Notebook on a computed three-helix minibinder against a DUF6265 domain-containing protein

The target was a DUF6265 domain-containing protein from Xanthomonadaceae. Nothing described here was made or tested in a laboratory: the structures, and every statement about binding, are computed predictions.

Target sequence: MPRLQPLAWMLGSWQRTGLPEGDCGYERWHPDGSGFAGVGARLKDGRLVFEERLRLEADSDGVFYVADVAENTHPVRFRLVAQAGHRAIFENPEHDFPKRIAYRLDGDVLEVSTSGNGREVVFRFRRSSAATLDRGD

Starting binder sequence: MSKEERLKKLQEMRAEMRAAIKKAKEKAKKSSAKEAARIYRETLEELEDIVGESLPGAHNKLLDELQRLLDEAEEKARKEQ

The starting design was a minibinder of three helices. In its modelled pose, helix 1 ran along the target's F50, E51, A70 and E71, with the binder's R14 in a salt bridge to E71. Helix 2 brought E48 to the target's R119 and E53 to K44, and L44 and V51 lay against R119 and V121. The loop after it, S54 to N60, reached over G40, A41, F50, E51, E52, V112, F123 and H95, with backbone hydrogen bonds to R16, E52 and F97. Helix 3 set K61 by D96, L63 on F97, D64 on N117 and Q67 on R119. This was the first running best.

The first candidate carried L63A. L63, in helix 3, rested on the target's F97. The binder was likely much looser than the running best, which stayed as it was. No trustworthy pose came out, so A63 had no contacts to read. The likely reason is size: alanine offers F97 far less nonpolar surface.

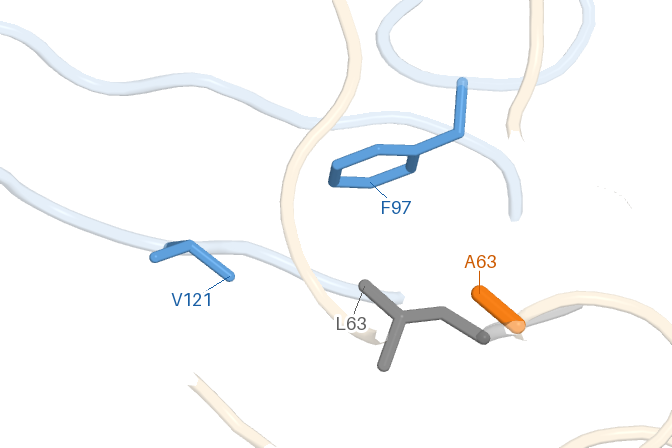
Close-up of L63A laid onto the earlier design's pose (old side chain gray, new one orange, target blue), with target residues F97 and V121 drawn. Each close-up shows one of several predicted models, with close polar atoms joined by dashes; the description keeps to bonds found in a majority of the models.

The next candidate combined R6K, L7N and S54D. R6 lay against E51 and A70, with the target's R53 close by; L7 lay against A70 and E71; S54 touched F50 and gave a backbone hydrogen bond to R16. On this prediction, the three together would make binding much weaker, and the running best was kept. The model settled on no reliable pose. L7N swapped a nonpolar side chain for a polar one beside A70, which may have hurt, but the mutations cannot be separated.

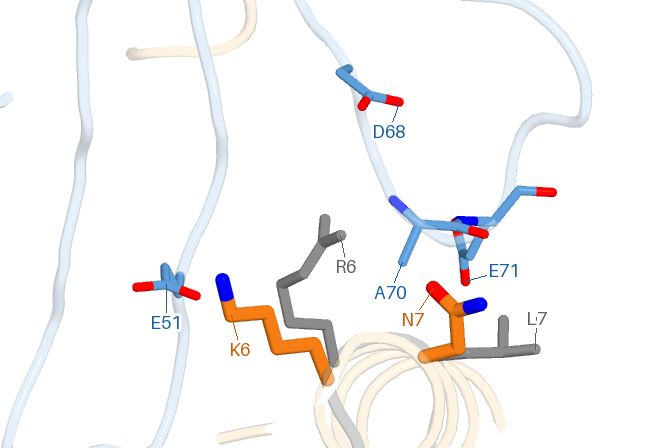
Close-up of R6K and L7N laid onto the earlier design's pose, with target residues E51, D68, A70 and E71 drawn.

The next candidate carried D64M. D64, in helix 3, contacted N117 and held it with a hydrogen bond. Provided D64M is present, the binder's hold on the target was expected to loosen greatly, so the running best did not change. M64 could not be placed with confidence. Methionine is a poor stand-in for aspartate's hydrogen bond to N117, a probable part of the loss.

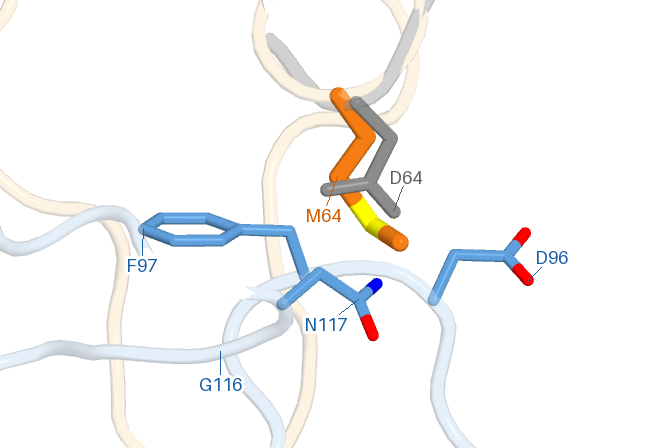
Close-up of D64M laid onto the earlier design's pose, with target residues D96, F97, G116 and N117 drawn.

The next candidate paired M1R with R14K. M1 lay over L48, V49, F50 and E51 and gave a backbone hydrogen bond to E51; R14 held E71 through a salt bridge. The binder was likely on par with the running best, which was retained. R1 had no lasting contact with the target, while K14 kept the salt bridge to E71. Lysine carries the same positive charge as arginine, which probably explains why that contact survived; M1's contacts seemed to matter little.

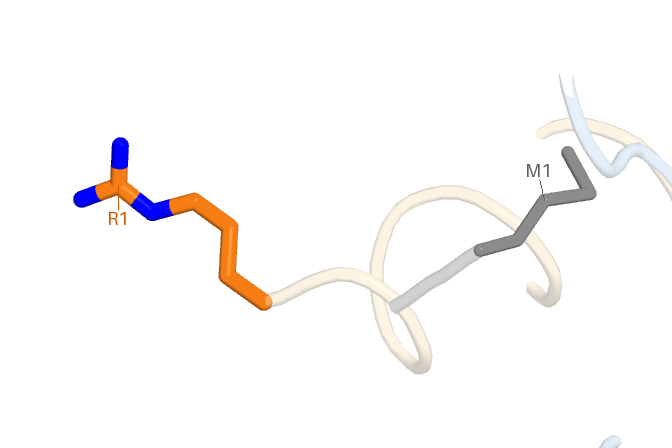
Close-up of M1R with the old binder laid onto the new pose, where no target residue is close enough to be drawn.

The next candidate carried A58I. A58 sat in the loop between helices 2 and 3 and only grazed E52 and P98. On this prediction, A58I would make binding much stronger, and it became the running best, with I58 carried forward. I58 now lay against V69, while Q67 kept its hydrogen bond to R119 but no longer lay against it. The larger nonpolar side chain probably gave V69 a partner that alanine was too small to be.

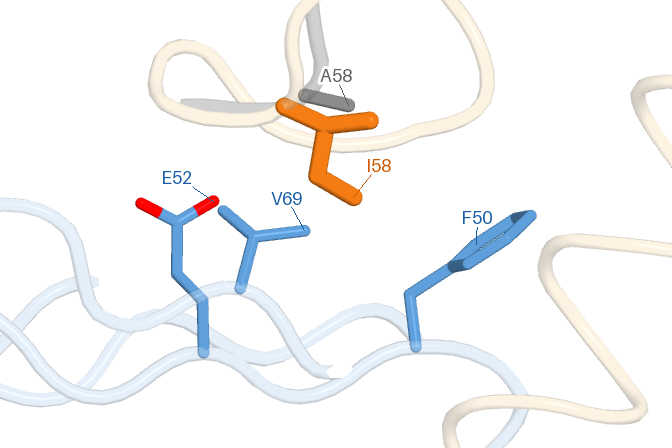
Close-up of A58I, with target residues F50, E52 and V69 drawn.

The next candidate combined L10W, E48Q and S54W. L10 lay against F50, A70 and E71; E48 paired with R119 and touched V121; S54 touched F50 and gave its backbone hydrogen bond to R16. Provided these mutations are present, the binder's hold was predicted to loosen greatly, and the running best stood. None of the new residues had a dependable pose. E48Q removed the negative charge that faced R119, one plausible cost among three changes.

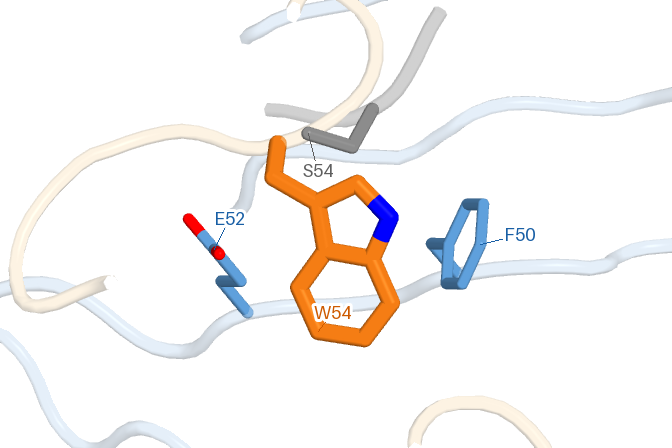
Close-up of S54W, with target residues F50 and E52 drawn.

The next candidate carried P56Y. P56, in the loop, sat against V112 and F123. The binder was likely much looser than the running best, which was kept. The model gave no believable placement for Y56. Tyrosine is far bulkier than proline and brings a polar hydroxyl, so it may simply not have suited this nonpolar spot.

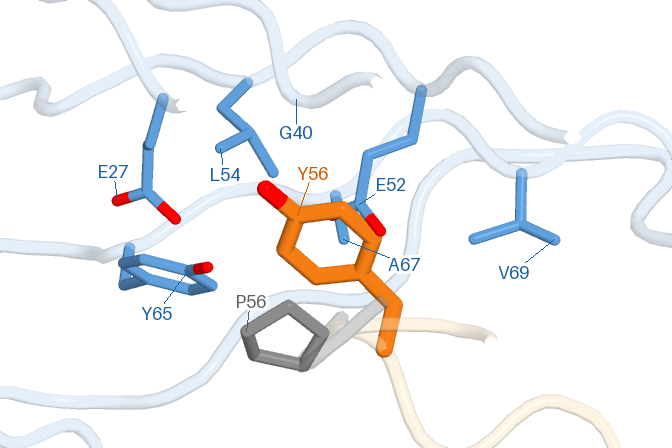
Close-up of P56Y laid onto the earlier design's pose, with target residues E27, G40, E52, L54, Y65, A67 and V69 drawn.

The next candidate combined E48A, L55K and L63K. E48 paired with R119 and touched V121; L55 lay among G40, A41, F50, E51 and E52; L63 rested on F97. On this prediction, the set would make binding much weaker, and the running best was unchanged. No reliable pose emerged. Two nonpolar side chains had become charged and R119 had lost its acidic partner; any of these could have contributed.

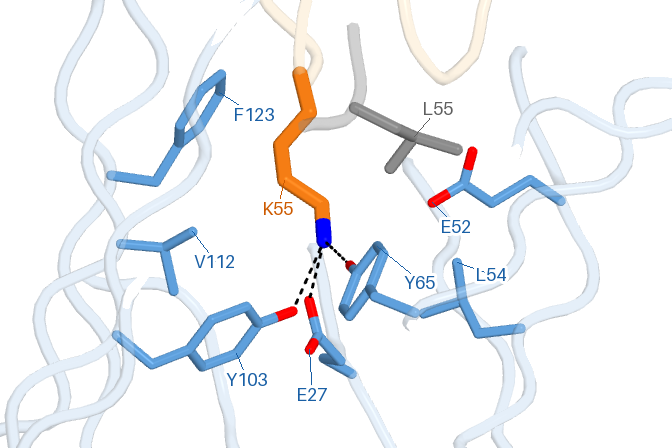
Close-up of L55K, with target residues E27, E52, L54, Y65, Y103, V112 and F123 drawn.

The next candidate carried I58L, at the loop position where isoleucine lay against V69. Provided I58L is present, the binder's hold was expected to loosen, plainly though not drastically, and I58 was kept. L58 touched both E52 and V69, and Q67 lay against R119 again but lost its hydrogen bond to it. That lost bond may account for the drop, since leucine is as large and nonpolar as isoleucine.

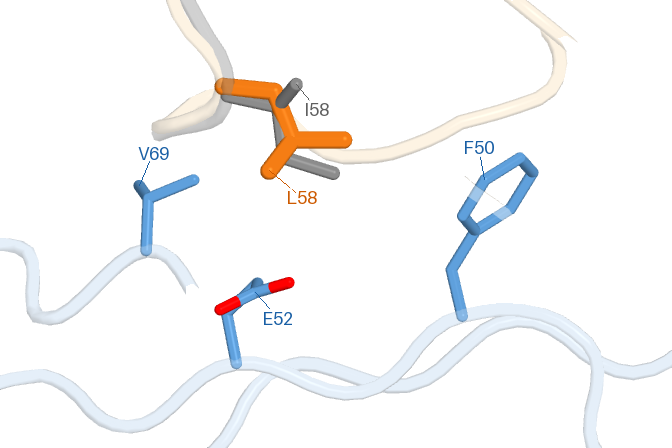
Close-up of I58L, with target residues F50, E52 and V69 drawn.

The next candidate paired R14K with L55M. R14 made the salt bridge to E71, and L55 lay among G40, A41, F50, E51 and E52. The binder was likely much looser than the running best, which remained in place. Neither new residue could be placed reliably. R14K had been harmless alongside M1R, so suspicion falls on L55M: methionine is also nonpolar but differently shaped, and may have fitted less well.

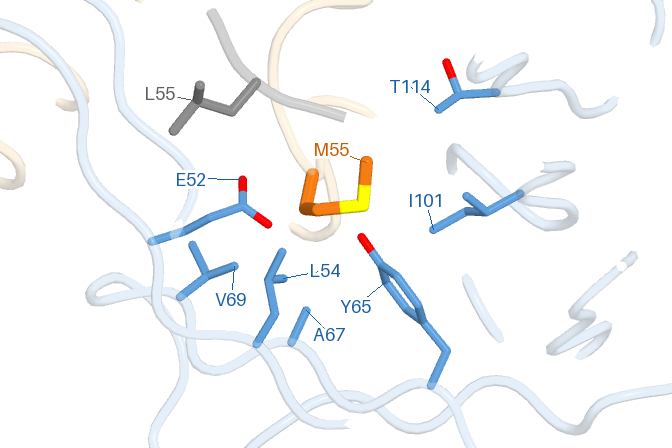
Close-up of L55M laid onto the earlier design's pose, with target residues E52, L54, Y65, A67, V69, I101 and T114 drawn.

The next candidate paired P56L with K61R. P56 sat against V112 and F123, and K61 lay beside D96. On this prediction, the pair would make binding much weaker, and the running best was retained. No contacts could be read with confidence. K61R kept its positive charge, while P56L put a larger side chain where proline had sat, so size at 56 is a possible cause, though the pair was not separated.

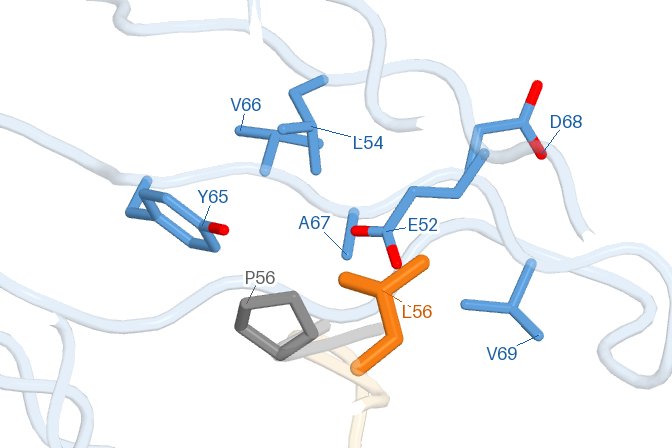
Close-up of P56L laid onto the earlier design's pose, with target residues E52, L54, Y65, V66, A67, D68 and V69 drawn.

The next candidate combined K61F, L63Y and Q67L, all in helix 3. K61 lay beside D96, L63 rested on F97, and Q67 held R119 by a hydrogen bond. Provided all three are present, the binder's hold was predicted to loosen greatly, so none was adopted. Again the model found no pose to trust. Leucine at 67 cannot make glutamine's hydrogen bond, which may be part of the story.

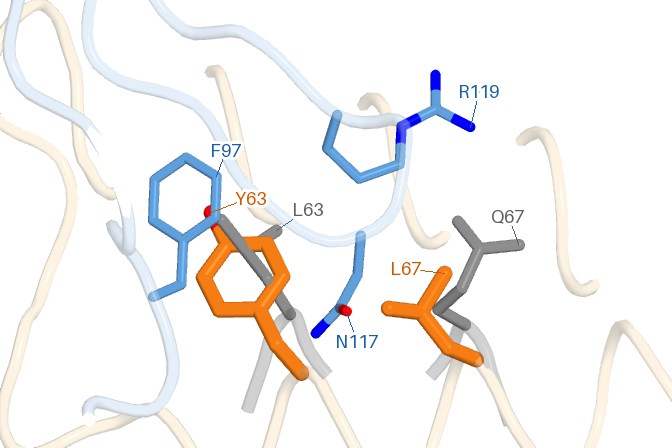
Close-up of Q67L and L63Y laid onto the earlier design's pose, with target residues F97, N117 and R119 drawn.

The next candidate paired E53Y with N60M. E53 made a salt bridge to K44 and a backbone hydrogen bond to R42; N60 and F97 were joined backbone to backbone. The binder was likely much looser than the running best, which was kept. The whole pose had shifted. Y53 hydrogen-bonded to E27 and Y103 and lay against V112 and F123, M60 touched F97 and R119, and D64 gained a salt bridge to R119. These new contacts probably did not repay the loss of E53's charge pairing with K44.

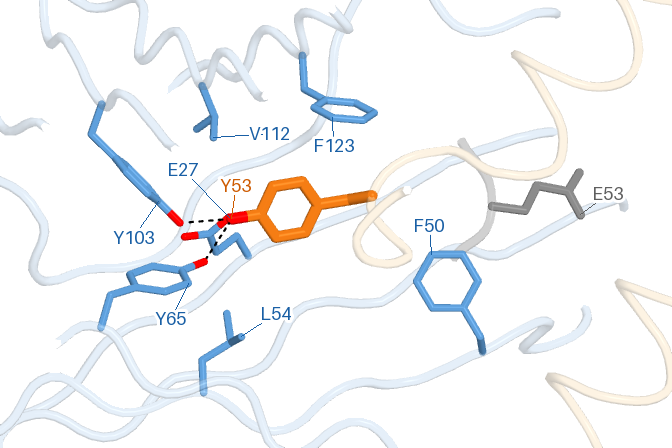
Close-up of E53Y with the old binder laid onto the new pose, with target residues E27, F50, L54, Y65, Y103, V112 and F123 drawn.

The next candidate combined K3W, R14L and E48M. K3 only brushed A70, R14 paired with E71, and E48 paired with R119 while touching V121. On this prediction, the trio would make binding much weaker, and the running best stayed. W3 settled on A70, L14 still touched E71, and M48 spread over F97, R119, E120 and V121. Contact had grown at 48, but two salt bridges were gone, the likeliest cost.

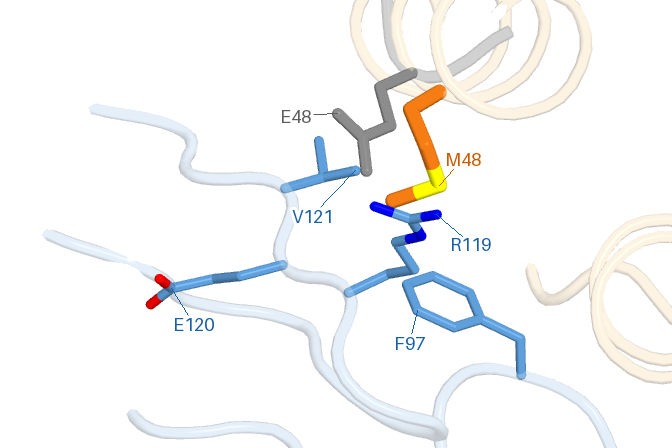
Close-up of E48M, with target residues F97, R119, E120 and V121 drawn.

The next candidate paired H59P with K79R. H59, in the loop, hydrogen-bonded to N72 and lay against H95; K79, in helix 3, had no lasting contact. Provided both are present, the binder's hold was expected to tighten, a plain gain, and both were carried forward. P59 kept H95 and added V69, R79 still touched nothing, and D64's side chain gained a hydrogen bond to the backbone of F97. Nonpolar proline beside V69 probably outweighed the lost bond to N72.

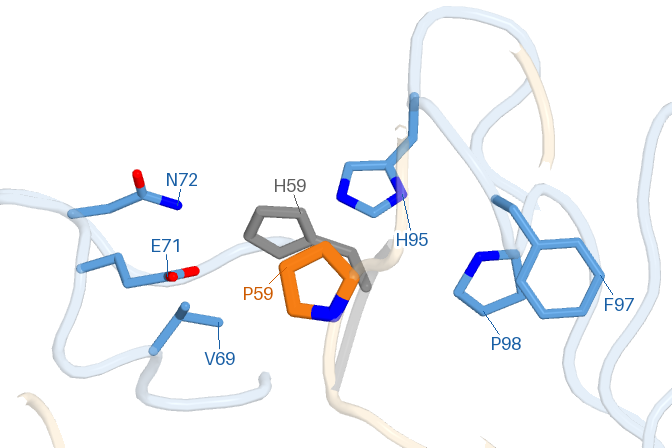
Close-up of H59P, with target residues V69, E71, N72, H95, F97 and P98 drawn.

The next candidate carried K61P. K61, in helix 3, lay beside D96. The binder was likely much looser than the running best, which was unchanged. P61 had no dependable pose, so the contacts left the cause open.

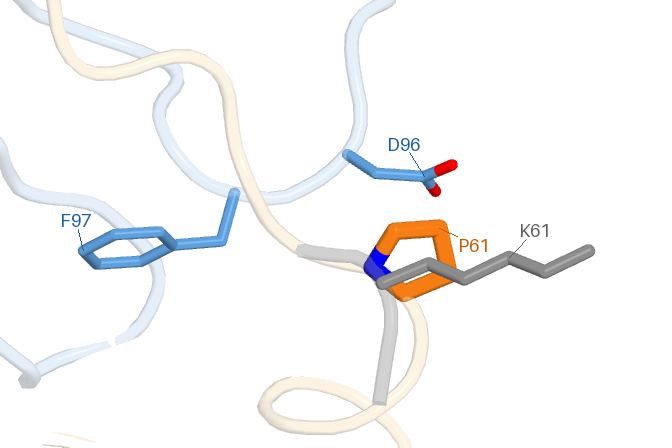
Close-up of K61P laid onto the earlier design's pose, with target residues D96 and F97 drawn.

The next candidate combined E45K, K61P and L66A. K61 lay beside D96; E45 and L66 had no steady contact with the target. On this prediction, the three together would make binding plainly stronger, and all were carried forward. P61 still lay against D96, K45 and A66 touched nothing, and M1 let go of F50. K61P alone had been predicted much worse on the same background, so its effect seems to depend on its companions. The contacts do not show how.

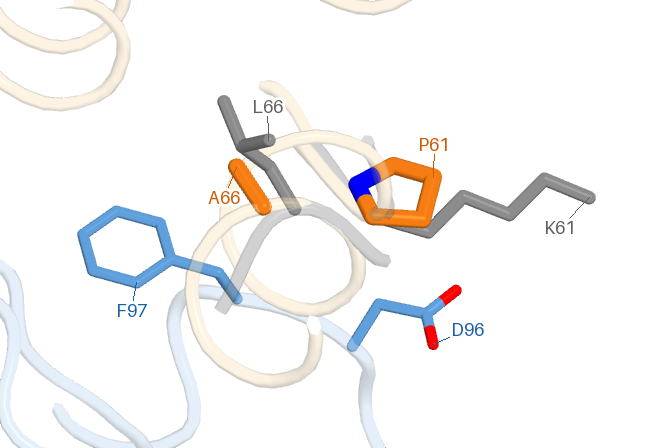
Close-up of K61P and L66A, with target residues D96 and F97 drawn.

The next candidate combined K3L, P59Y and D64N. K3 lay against A70, P59 against V69 and H95, and D64 hydrogen-bonded to N117 and the backbone of F97, with the like charge of D96 nearby. Provided these are present, the binder's hold was predicted to loosen greatly, and the running best stood. No reliable pose was found. D64N removed a like charge near D96, yet the set still fared badly; which change was to blame is unclear.

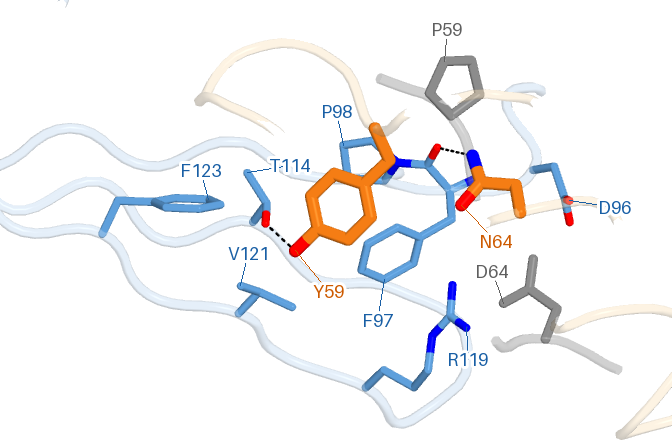
Close-up of P59Y and D64N, with target residues D96, F97, P98, T114, R119, V121 and F123 drawn.

The overall best was therefore the design carrying A58I, H59P, K79R, E45K, K61P and L66A, with binding predicted to be much stronger than the start's.

Final binder sequence: MSKEERLKKLQEMRAEMRAAIKKAKEKAKKSSAKEAARIYRETLKELEDIVGESLPGIPNPLLDEAQRLLDEAEEKARREQ

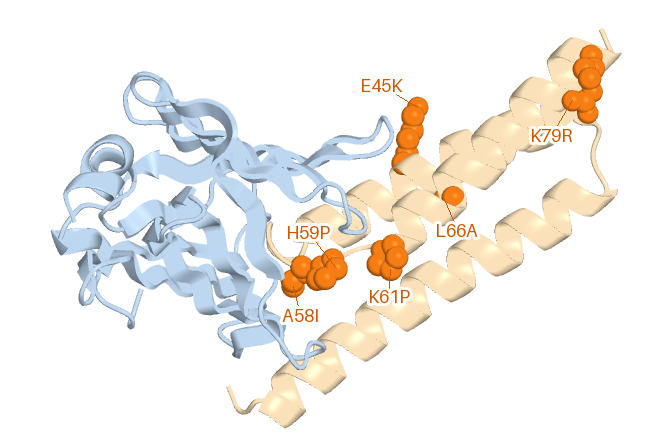
The whole final complex, target pale blue and binder pale orange, with the side chains that differ from the start as orange spheres.

Taken together, the predictions favor a binder whose loop between helices 2 and 3 is compact and nonpolar. Position 58 wants isoleucine, ahead of alanine or leucine, near V69. Position 59 seems to suit proline, against V69 and H95, though it was tried only alongside other mutations. Proline at 56 is best kept against V112 and F123, since tyrosine failed alone and leucine failed in company. Leucine at 55 likewise looks worth keeping among G40, A41, F50, E51 and E52.

In helix 3, position 63 needs a full-sized nonpolar side chain on F97; alanine was too little, and lysine and tyrosine appeared only in failing sets. Position 64 wants aspartate for N117 and the F97 backbone. Q67's hydrogen bond to R119 also seems worth protecting. Proline at 61 is favored only with E45K and L66A, and should not be copied alone.

Charge should match the target's own: an acid at 48 for R119, an acid at 53 for K44, and a base at 14 for E71, where lysine appeared to serve as well as arginine. The evidence at 48 and 53 comes from combined mutations, so it is suggestive only. Position 1 looks tolerant. What to avoid is bulk at 56, lost nonpolar surface at 63, and trading these charge pairs for extra contact.